The target was an EthD domain-containing protein: MPAIITVAYPRPSGEVKFDLQYYLDKHMPLVSKTWGPSGLKSWTITEHSEGPYVIQAILQWESAGAFGTAAATEGGKEIFADVPNFTDLQPIVLTGEVKGTWSA

The starting binder was this nanobody, numbered sequentially rather than by an antibody scheme: EVQLVESGGGLVQPGGSLTLSCAASGFFFELAAMAWYRQAPGKKRELVAGINFKGKTIYDDSVKGRFTISRDNAKNSVYLQMNSLRAEDTAVYYCARIQDLEDRDSADVWGQGTLVTVSS

The predicted pose of the binder on its target:
Amino acid sequence: MPAIITVAYPRPSGEVKFDLQYYLDKHMPLVSKTWGPSGLKSWTITEHSEGPYVIQAILQWESAGAFGTAAATEGGKEIFADVPNFTDLQPIVLTGEVKGTWSA
Amino acid sequence: EVQLVESGGGLVQPGGSLTLSCAASGFFFELAAMAWYRQAPGKKRELVAGINFKGKTIYDDSVKGRFTISRDNAKNSVYLQMNSLRAEDTAVYYCARIQDLEDRDSADVWGQGTLVTVSS
């Protein structure tokens, strides 16, 4: 069952400390290299000008199980350990099974 | 399956110390913010201490200087070191996963609780 993993970084009351350049140039390539072989199909990053989250990552996975397995490896731990290098924001992680799609 | 399992509660004399442990499973603990809450008889459940993914901590004013929250990502565990215990600290202590260190109402997963009794 295909899955979407959403990682969202909440908007703080004060200054937003999120190094988007590092995120796109260093962190996400690490994610692709590490998890591409393990079932990650694509990722998309959005920056939000308003609302409760400032940055959102949308990761398409072969399955929720593939993500769970990959995230539990040493490679997954390396990815999570990199988060302080680009933000102080406490991320949330949502795991969802795909129940429908449409494409133009 | 998401689970939080508390341990370490018990009976202790005033002025004594106790360490609570919370073992987490079923989610990505390294990215989670965690907290301890407590509920005394007849009172609302209240935040005691919280810790975010980077180790930033907050404490209720009533426990500052006496309690220390910590985490061990290798063991998927969060701890509460309680020193200089007082009768007022008697409560059921709950481990929780929270969404926001700054929002005392953001807990979305709870443990079963562990009783701490400070006898006079």

All structures and effects on binding described here are a model's predictions, plausible perhaps, but never measured.

## Design 1: positions 54 and 99

With glutamine in place of Lys54 and arginine in place of Gln99, the nanobody outperformed the starting design in silico and became the incumbent, the best so far. In the CDR2 loop, Lys54 had rested against the target's Pro84 and Asp88, while glutamine kept only Pro84. Position 99, in CDR3, only grazed the target before and after. The binder's Leu31 also traded target Pro91 for Val93. These contacts did not explain the gain, and neither edit could be credited alone.

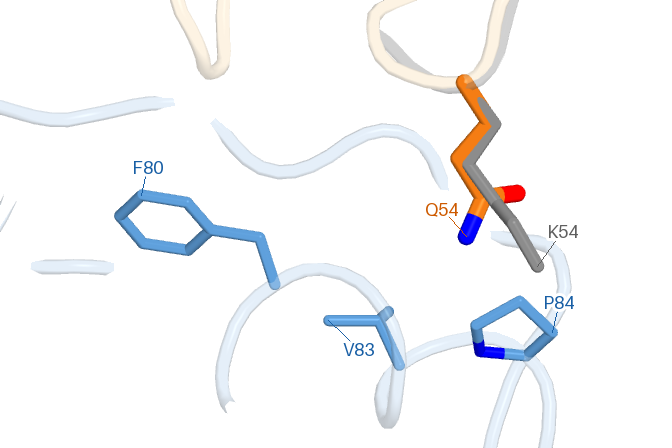
Glutamine (orange) in place of Lys54 (gray), with the old binder laid onto the new pose and target Phe80, Val83 and Pro84 in blue. Dashes in these pictures mark polar contacts in a single prediction; only those that persist from model to model count as bonds in the text.

## Design 2: positions 31 and 53

Phenylalanine in place of Leu31 and threonine in place of Phe53 underperformed the incumbent by a wide margin in silico. Leu31, in CDR1, had touched target Phe80 and Val93, and Phe53, in CDR2, had covered Val83, Gln90 and Pro91. Both had made backbone hydrogen bonds to Gln90. The variant could not be placed reliably, perhaps because one hydrophobic anchor grew while the other shrank.

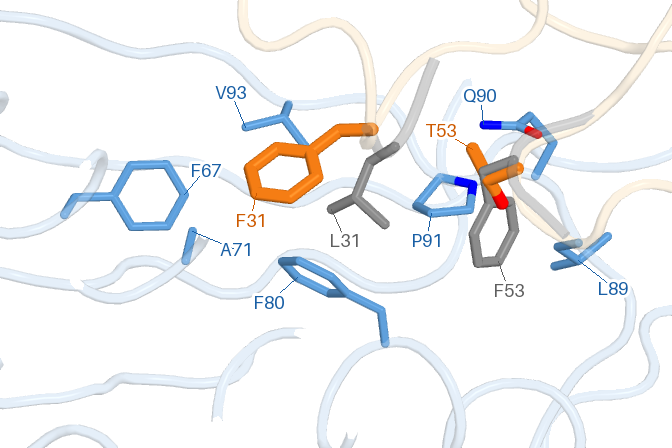
Phenylalanine in place of Leu31 and threonine in place of Phe53, laid onto the earlier pose near target Phe80, Gln90 and Pro91.

## Design 3: position 99

Leucine in place of Arg99 ran about level with the incumbent in silico and was not kept. Arginine had skimmed the target's Pro10, Tyr53, Gln90 and Ile92, and leucine skimmed only the last two. With so little contact, the charge here seemed to matter little.

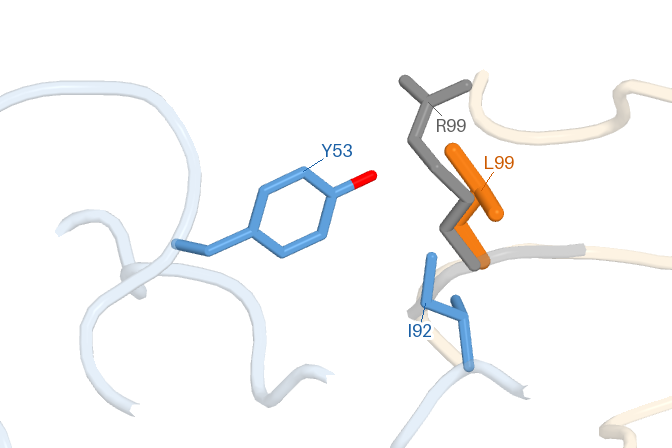
Leucine in place of Arg99, beside target Tyr53 and Ile92.

## Design 4: positions 28 and 53

This design put valine in place of Phe28 and proline in place of Phe53, and it underperformed heavily in silico. Phe28, in CDR1, had lain against target Phe67, Ala71 and Phe80, but no dependable pose emerged for the variant. Proline removes an aromatic ring and constrains the backbone, which may have disturbed position 53's hydrogen bond to target Gln90.

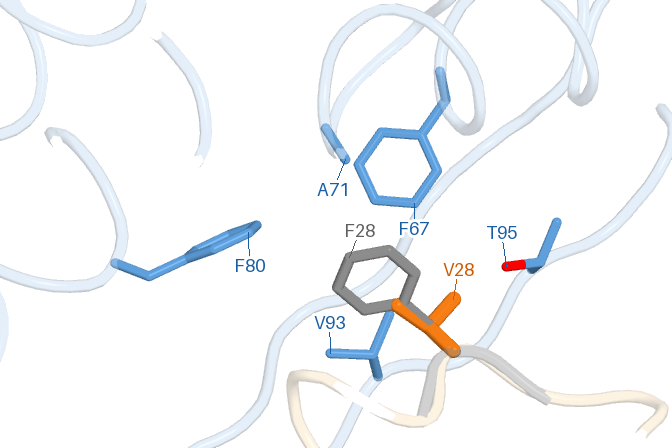
Valine in place of Phe28, laid onto the earlier pose near target Phe67, Ala71 and Phe80.

## Design 5: positions 30 and 99

Glutamine in place of both Glu30 and Arg99 roughly matched the incumbent in silico, so neither edit stayed. Position 30, in CDR1, brushed target Ala71 and Phe80 with or without its charge, and Gln99 kept only a faint touch on Gln90. Both positions appeared peripheral in this pose.

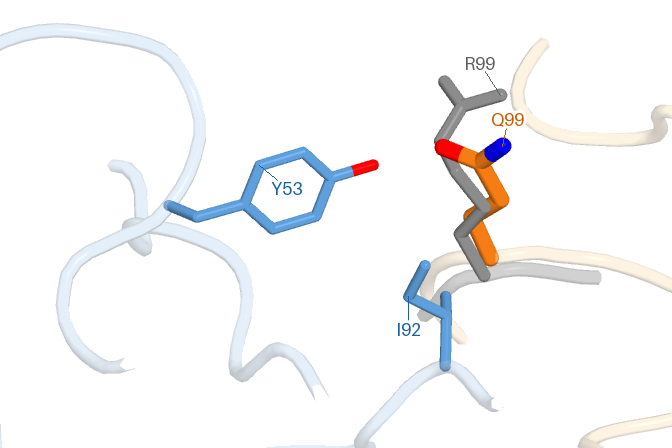
Glutamine in place of Arg99, near target Tyr53 and Ile92.

## Design 6: positions 28 and 52

Tyrosine in place of Phe28, paired with glycine in place of Asn52, greatly underperformed in silico. The new contacts were too uncertain to read. Tyrosine may have brought an unwelcome hydroxyl to the nonpolar patch around target Phe67 and Phe80. Asn52 had hardly touched target Gln90, but a flexible glycine could have loosened CDR2.

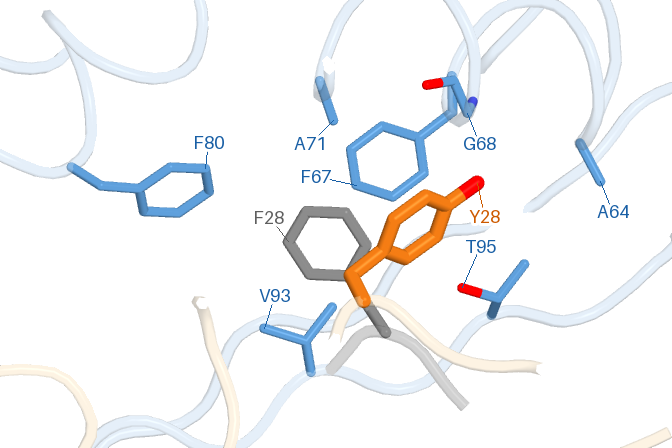
Tyrosine in place of Phe28, with target Phe67, Ala71, Phe80 and Val93.

## Design 7: positions 28 and 33

Next came isoleucine in place of Phe28 and leucine in place of Ala33, which together underperformed the incumbent in silico. Ala33, in CDR1, had set its lone methyl group against target Gln90, so leucine might have been too bulky. Without a trustworthy pose, that remained a guess, and either edit could have contributed.

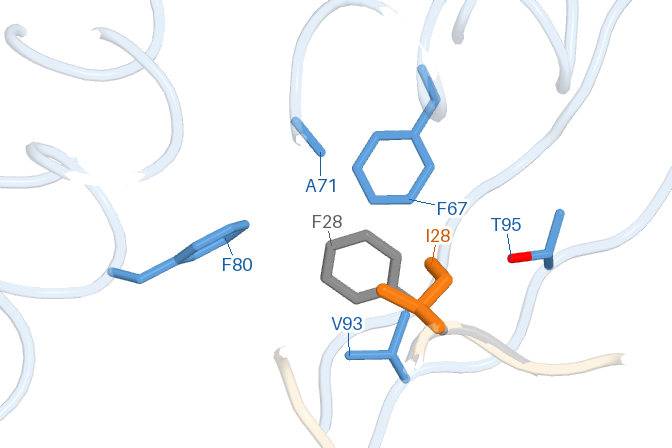
Isoleucine in place of Phe28, laid onto the earlier pose beside target Phe67, Phe80 and Val93.

## Design 8: position 28

On its own, valine in place of Phe28 outperformed the incumbent in silico and was carried forward. Valine gave up target Ala71 but held Phe67 and Phe80, while the binder's Glu30 settled against Phe80 and Leu31 regained Pro91. A smaller hydrophobic side chain may have let CDR1 seat more snugly. The result also pointed to proline as the likely trouble in design 4.

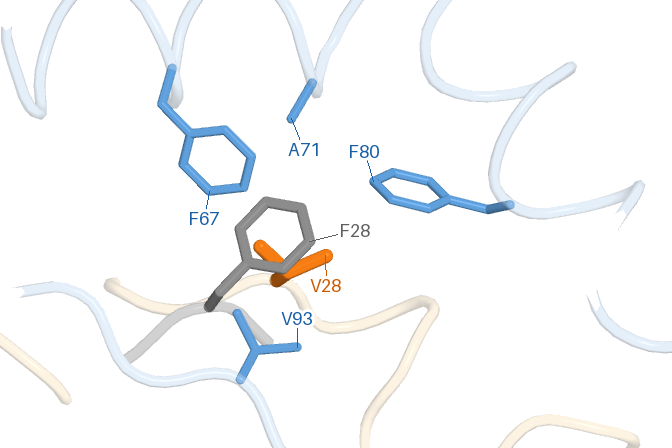
Valine in place of Phe28, with target Phe67, Ala71, Phe80 and Val93.

## Design 9: positions 30 and 99

Combining glutamine in place of Glu30 with leucine in place of Arg99 gave a design that outperformed in silico and took over as incumbent. Gln30 lay against target Phe80 as glutamate had. Leu99 now packed against target Ile92, which arginine had only grazed, a natural pairing of aliphatic side chains. Both edits had appeared in neutral designs earlier, so the benefit may have depended on their combination or on Val28.

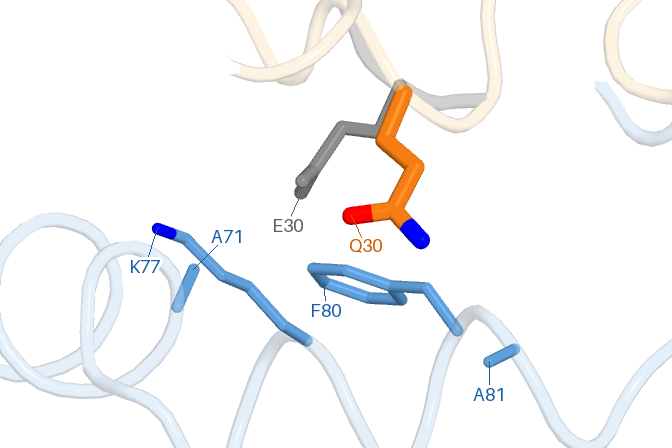
Glutamine in place of Glu30, near target Lys77, Phe80 and Ala81.

## Design 10: position 53

Tyrosine in place of Phe53 underperformed the incumbent in silico. It preserved the contacts with target Val83, Leu89, Gln90 and Pro91, reached Pro84, and added hydrogen bonds to the backbone of Thr87 and Leu89. The contacts alone therefore did not explain the loss. Possibly the new bonds failed to repay the cost of stripping water from the hydroxyl.

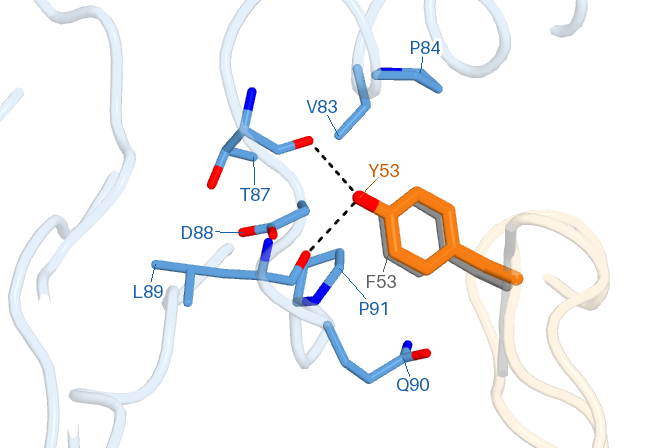
Tyrosine in place of Phe53, among target Val83, Thr87, Leu89, Gln90 and Pro91.

## Design 11: position 54

With lysine back in place of Gln54, the design outperformed in silico and became the incumbent. Both side chains lay along target Pro84 and Asp88, but lysine exchanged glutamine's hydrogen bond to the Thr87 backbone for a salt bridge with Asp88. The binder's Leu31 also picked up target Val83, and Phe53 picked up Pro84. Charge pairing and closer packing may both have helped.

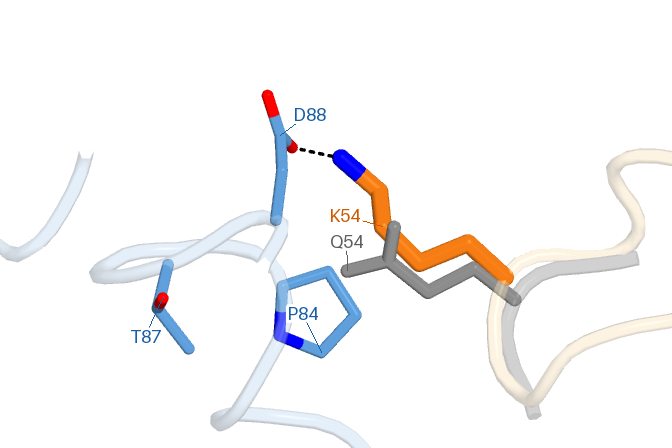
Lysine in place of Gln54, beside target Pro84, Thr87 and Asp88.

## Design 12: positions 33 and 53

Serine in place of Ala33 and tyrosine in place of Phe53 sharply underperformed in silico. Both original residues had pressed against target Gln90, and each edit added a hydroxyl to a nonpolar side chain. No credible pose resulted. Tyrosine alone had done less harm in design 10, which cast suspicion on serine too.

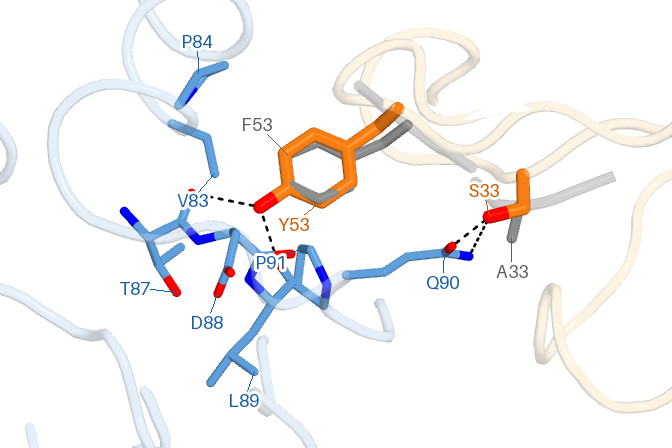
Tyrosine in place of Phe53 and serine in place of Ala33, with target Val83, Leu89, Gln90 and Pro91.

## Design 13: positions 30 and 54

A design with glycine in place of Gln30 and arginine in place of Lys54 underperformed the incumbent in silico. Glycine lost the contact with target Phe80. Arginine stayed against Pro84 and Asp88 but replaced the salt bridge with hydrogen bonds to the backbone of Pro84 and Thr87. The binder's Leu99 also slipped off target Ile92. This design alone could not apportion the loss.

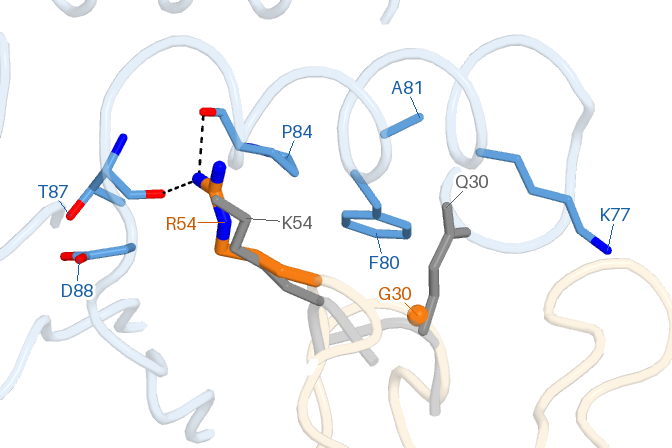
Arginine in place of Lys54 and glycine in place of Gln30, near target Phe80, Pro84, Thr87 and Asp88.

## Design 14: positions 28 and 31

Given isoleucine in place of Val28 and phenylalanine in place of Leu31, the nanobody underperformed severely in silico. Val28 and Leu31 had shared target Phe80, with Leu31 also fitting against Val83, Pro91 and Val93. Enlarging both may have overfilled this patch, although the variant's placement was too unsure to show it.

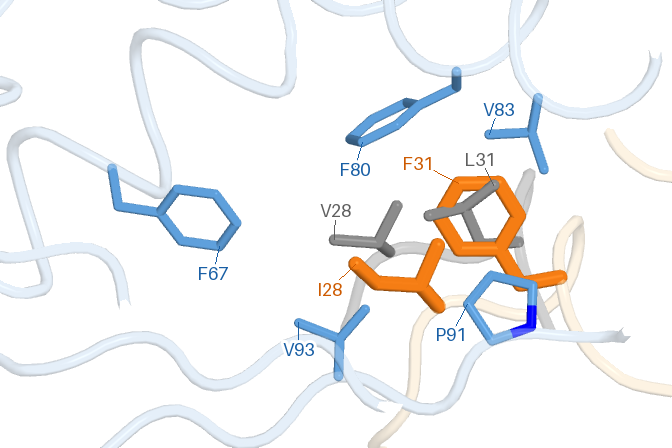
Phenylalanine in place of Leu31 and isoleucine in place of Val28, with target Phe67, Phe80, Val83, Pro91 and Val93.

## Design 15: position 33

Serine in place of Ala33, this time alone, underperformed by a large margin in silico. Alanine's packing against target Gln90 became a hydrogen bond, while the binder's Leu31, Phe53 and Leu99 lost target Val93, Pro84 and Ile92, respectively. One added hydroxyl apparently unsettled packing in all three loops.

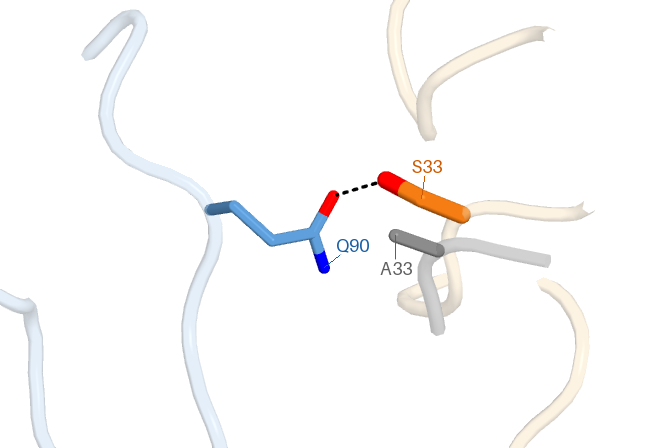
Serine in place of Ala33, next to target Gln90.

## Design 16: position 54

Phenylalanine in place of Lys54 was about even with the incumbent in silico, so lysine stayed. The ring forfeited the salt bridge but spread across target Val83, Pro84, Asp88 and Leu89, while neighboring binder residues gained some contacts and lost others. Broader packing may have compensated for the missing charge.

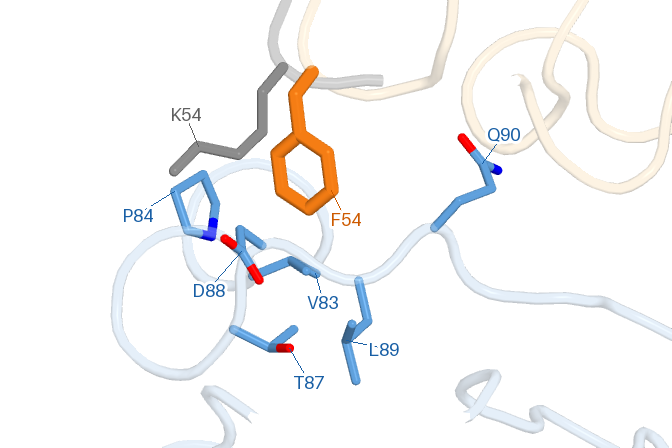
Phenylalanine in place of Lys54, with target Val83, Pro84, Asp88 and Leu89.

## Design 17: position 54

Arginine in place of Lys54 made no real difference in silico and was not adopted. It kept the packing against target Pro84 and Asp88, and hydrogen bonds to the backbone of Pro84 and Thr87 seemingly stood in for the salt bridge. That left glycine as the likelier cause of the loss in design 13.

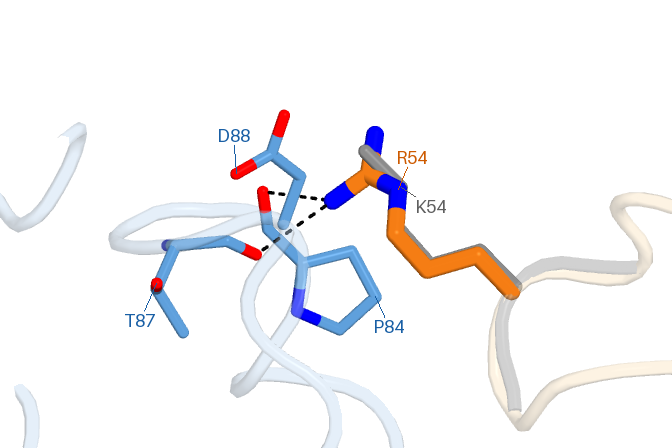
Arginine in place of Lys54, beside target Pro84, Thr87 and Asp88.

## What the predictions favored

The best overall was design 11: EVQLVESGGGLVQPGGSLTLSCAASGFVFQLAAMAWYRQAPGKKRELVAGINFKGKTIYDDSVKGRFTISRDNAKNSVYLQMNSLRAEDTAVYYCARILDLEDRDSADVWGQGTLVTVSS

It carried valine in place of Phe28, glutamine in place of Glu30 and leucine in place of Gln99. It far outperformed the starting nanobody in silico, though its interface was predicted with only moderate confidence.

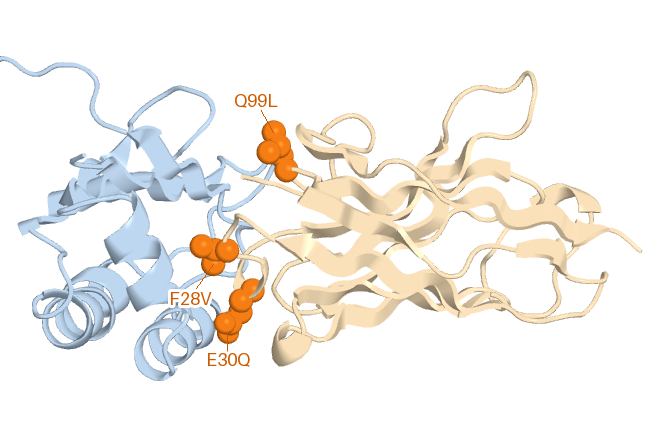
The whole final complex, with the target pale blue, the binder pale orange and side chains that differ from the start as orange spheres.

The modelled interface rested on the binder's Leu31 and Phe53, which between them covered the target's hydrophobic Phe80, Val83, Leu89, Pro91 and Val93 and made backbone hydrogen bonds to Gln90. The predictions favored keeping both, along with a tiny nonpolar alanine at binder position 33 and a compact valine at 28, facing target Phe67 and Phe80.

Around this core, they favored the binder's Gln30 and Leu99 as a pair, against target Phe80 and Ile92. Binder position 54 was more forgiving: lysine beat glutamine in a direct comparison, but arginine and phenylalanine did about as well without a salt bridge to target Asp88.

The predictions argued against hydroxyls at binder positions 33 and 53, even when they formed new hydrogen bonds. More tentatively, since these edits came only in pairs, they disfavored extra bulk at 31 or 33, threonine or proline at 53, and glycine at 30 or 52.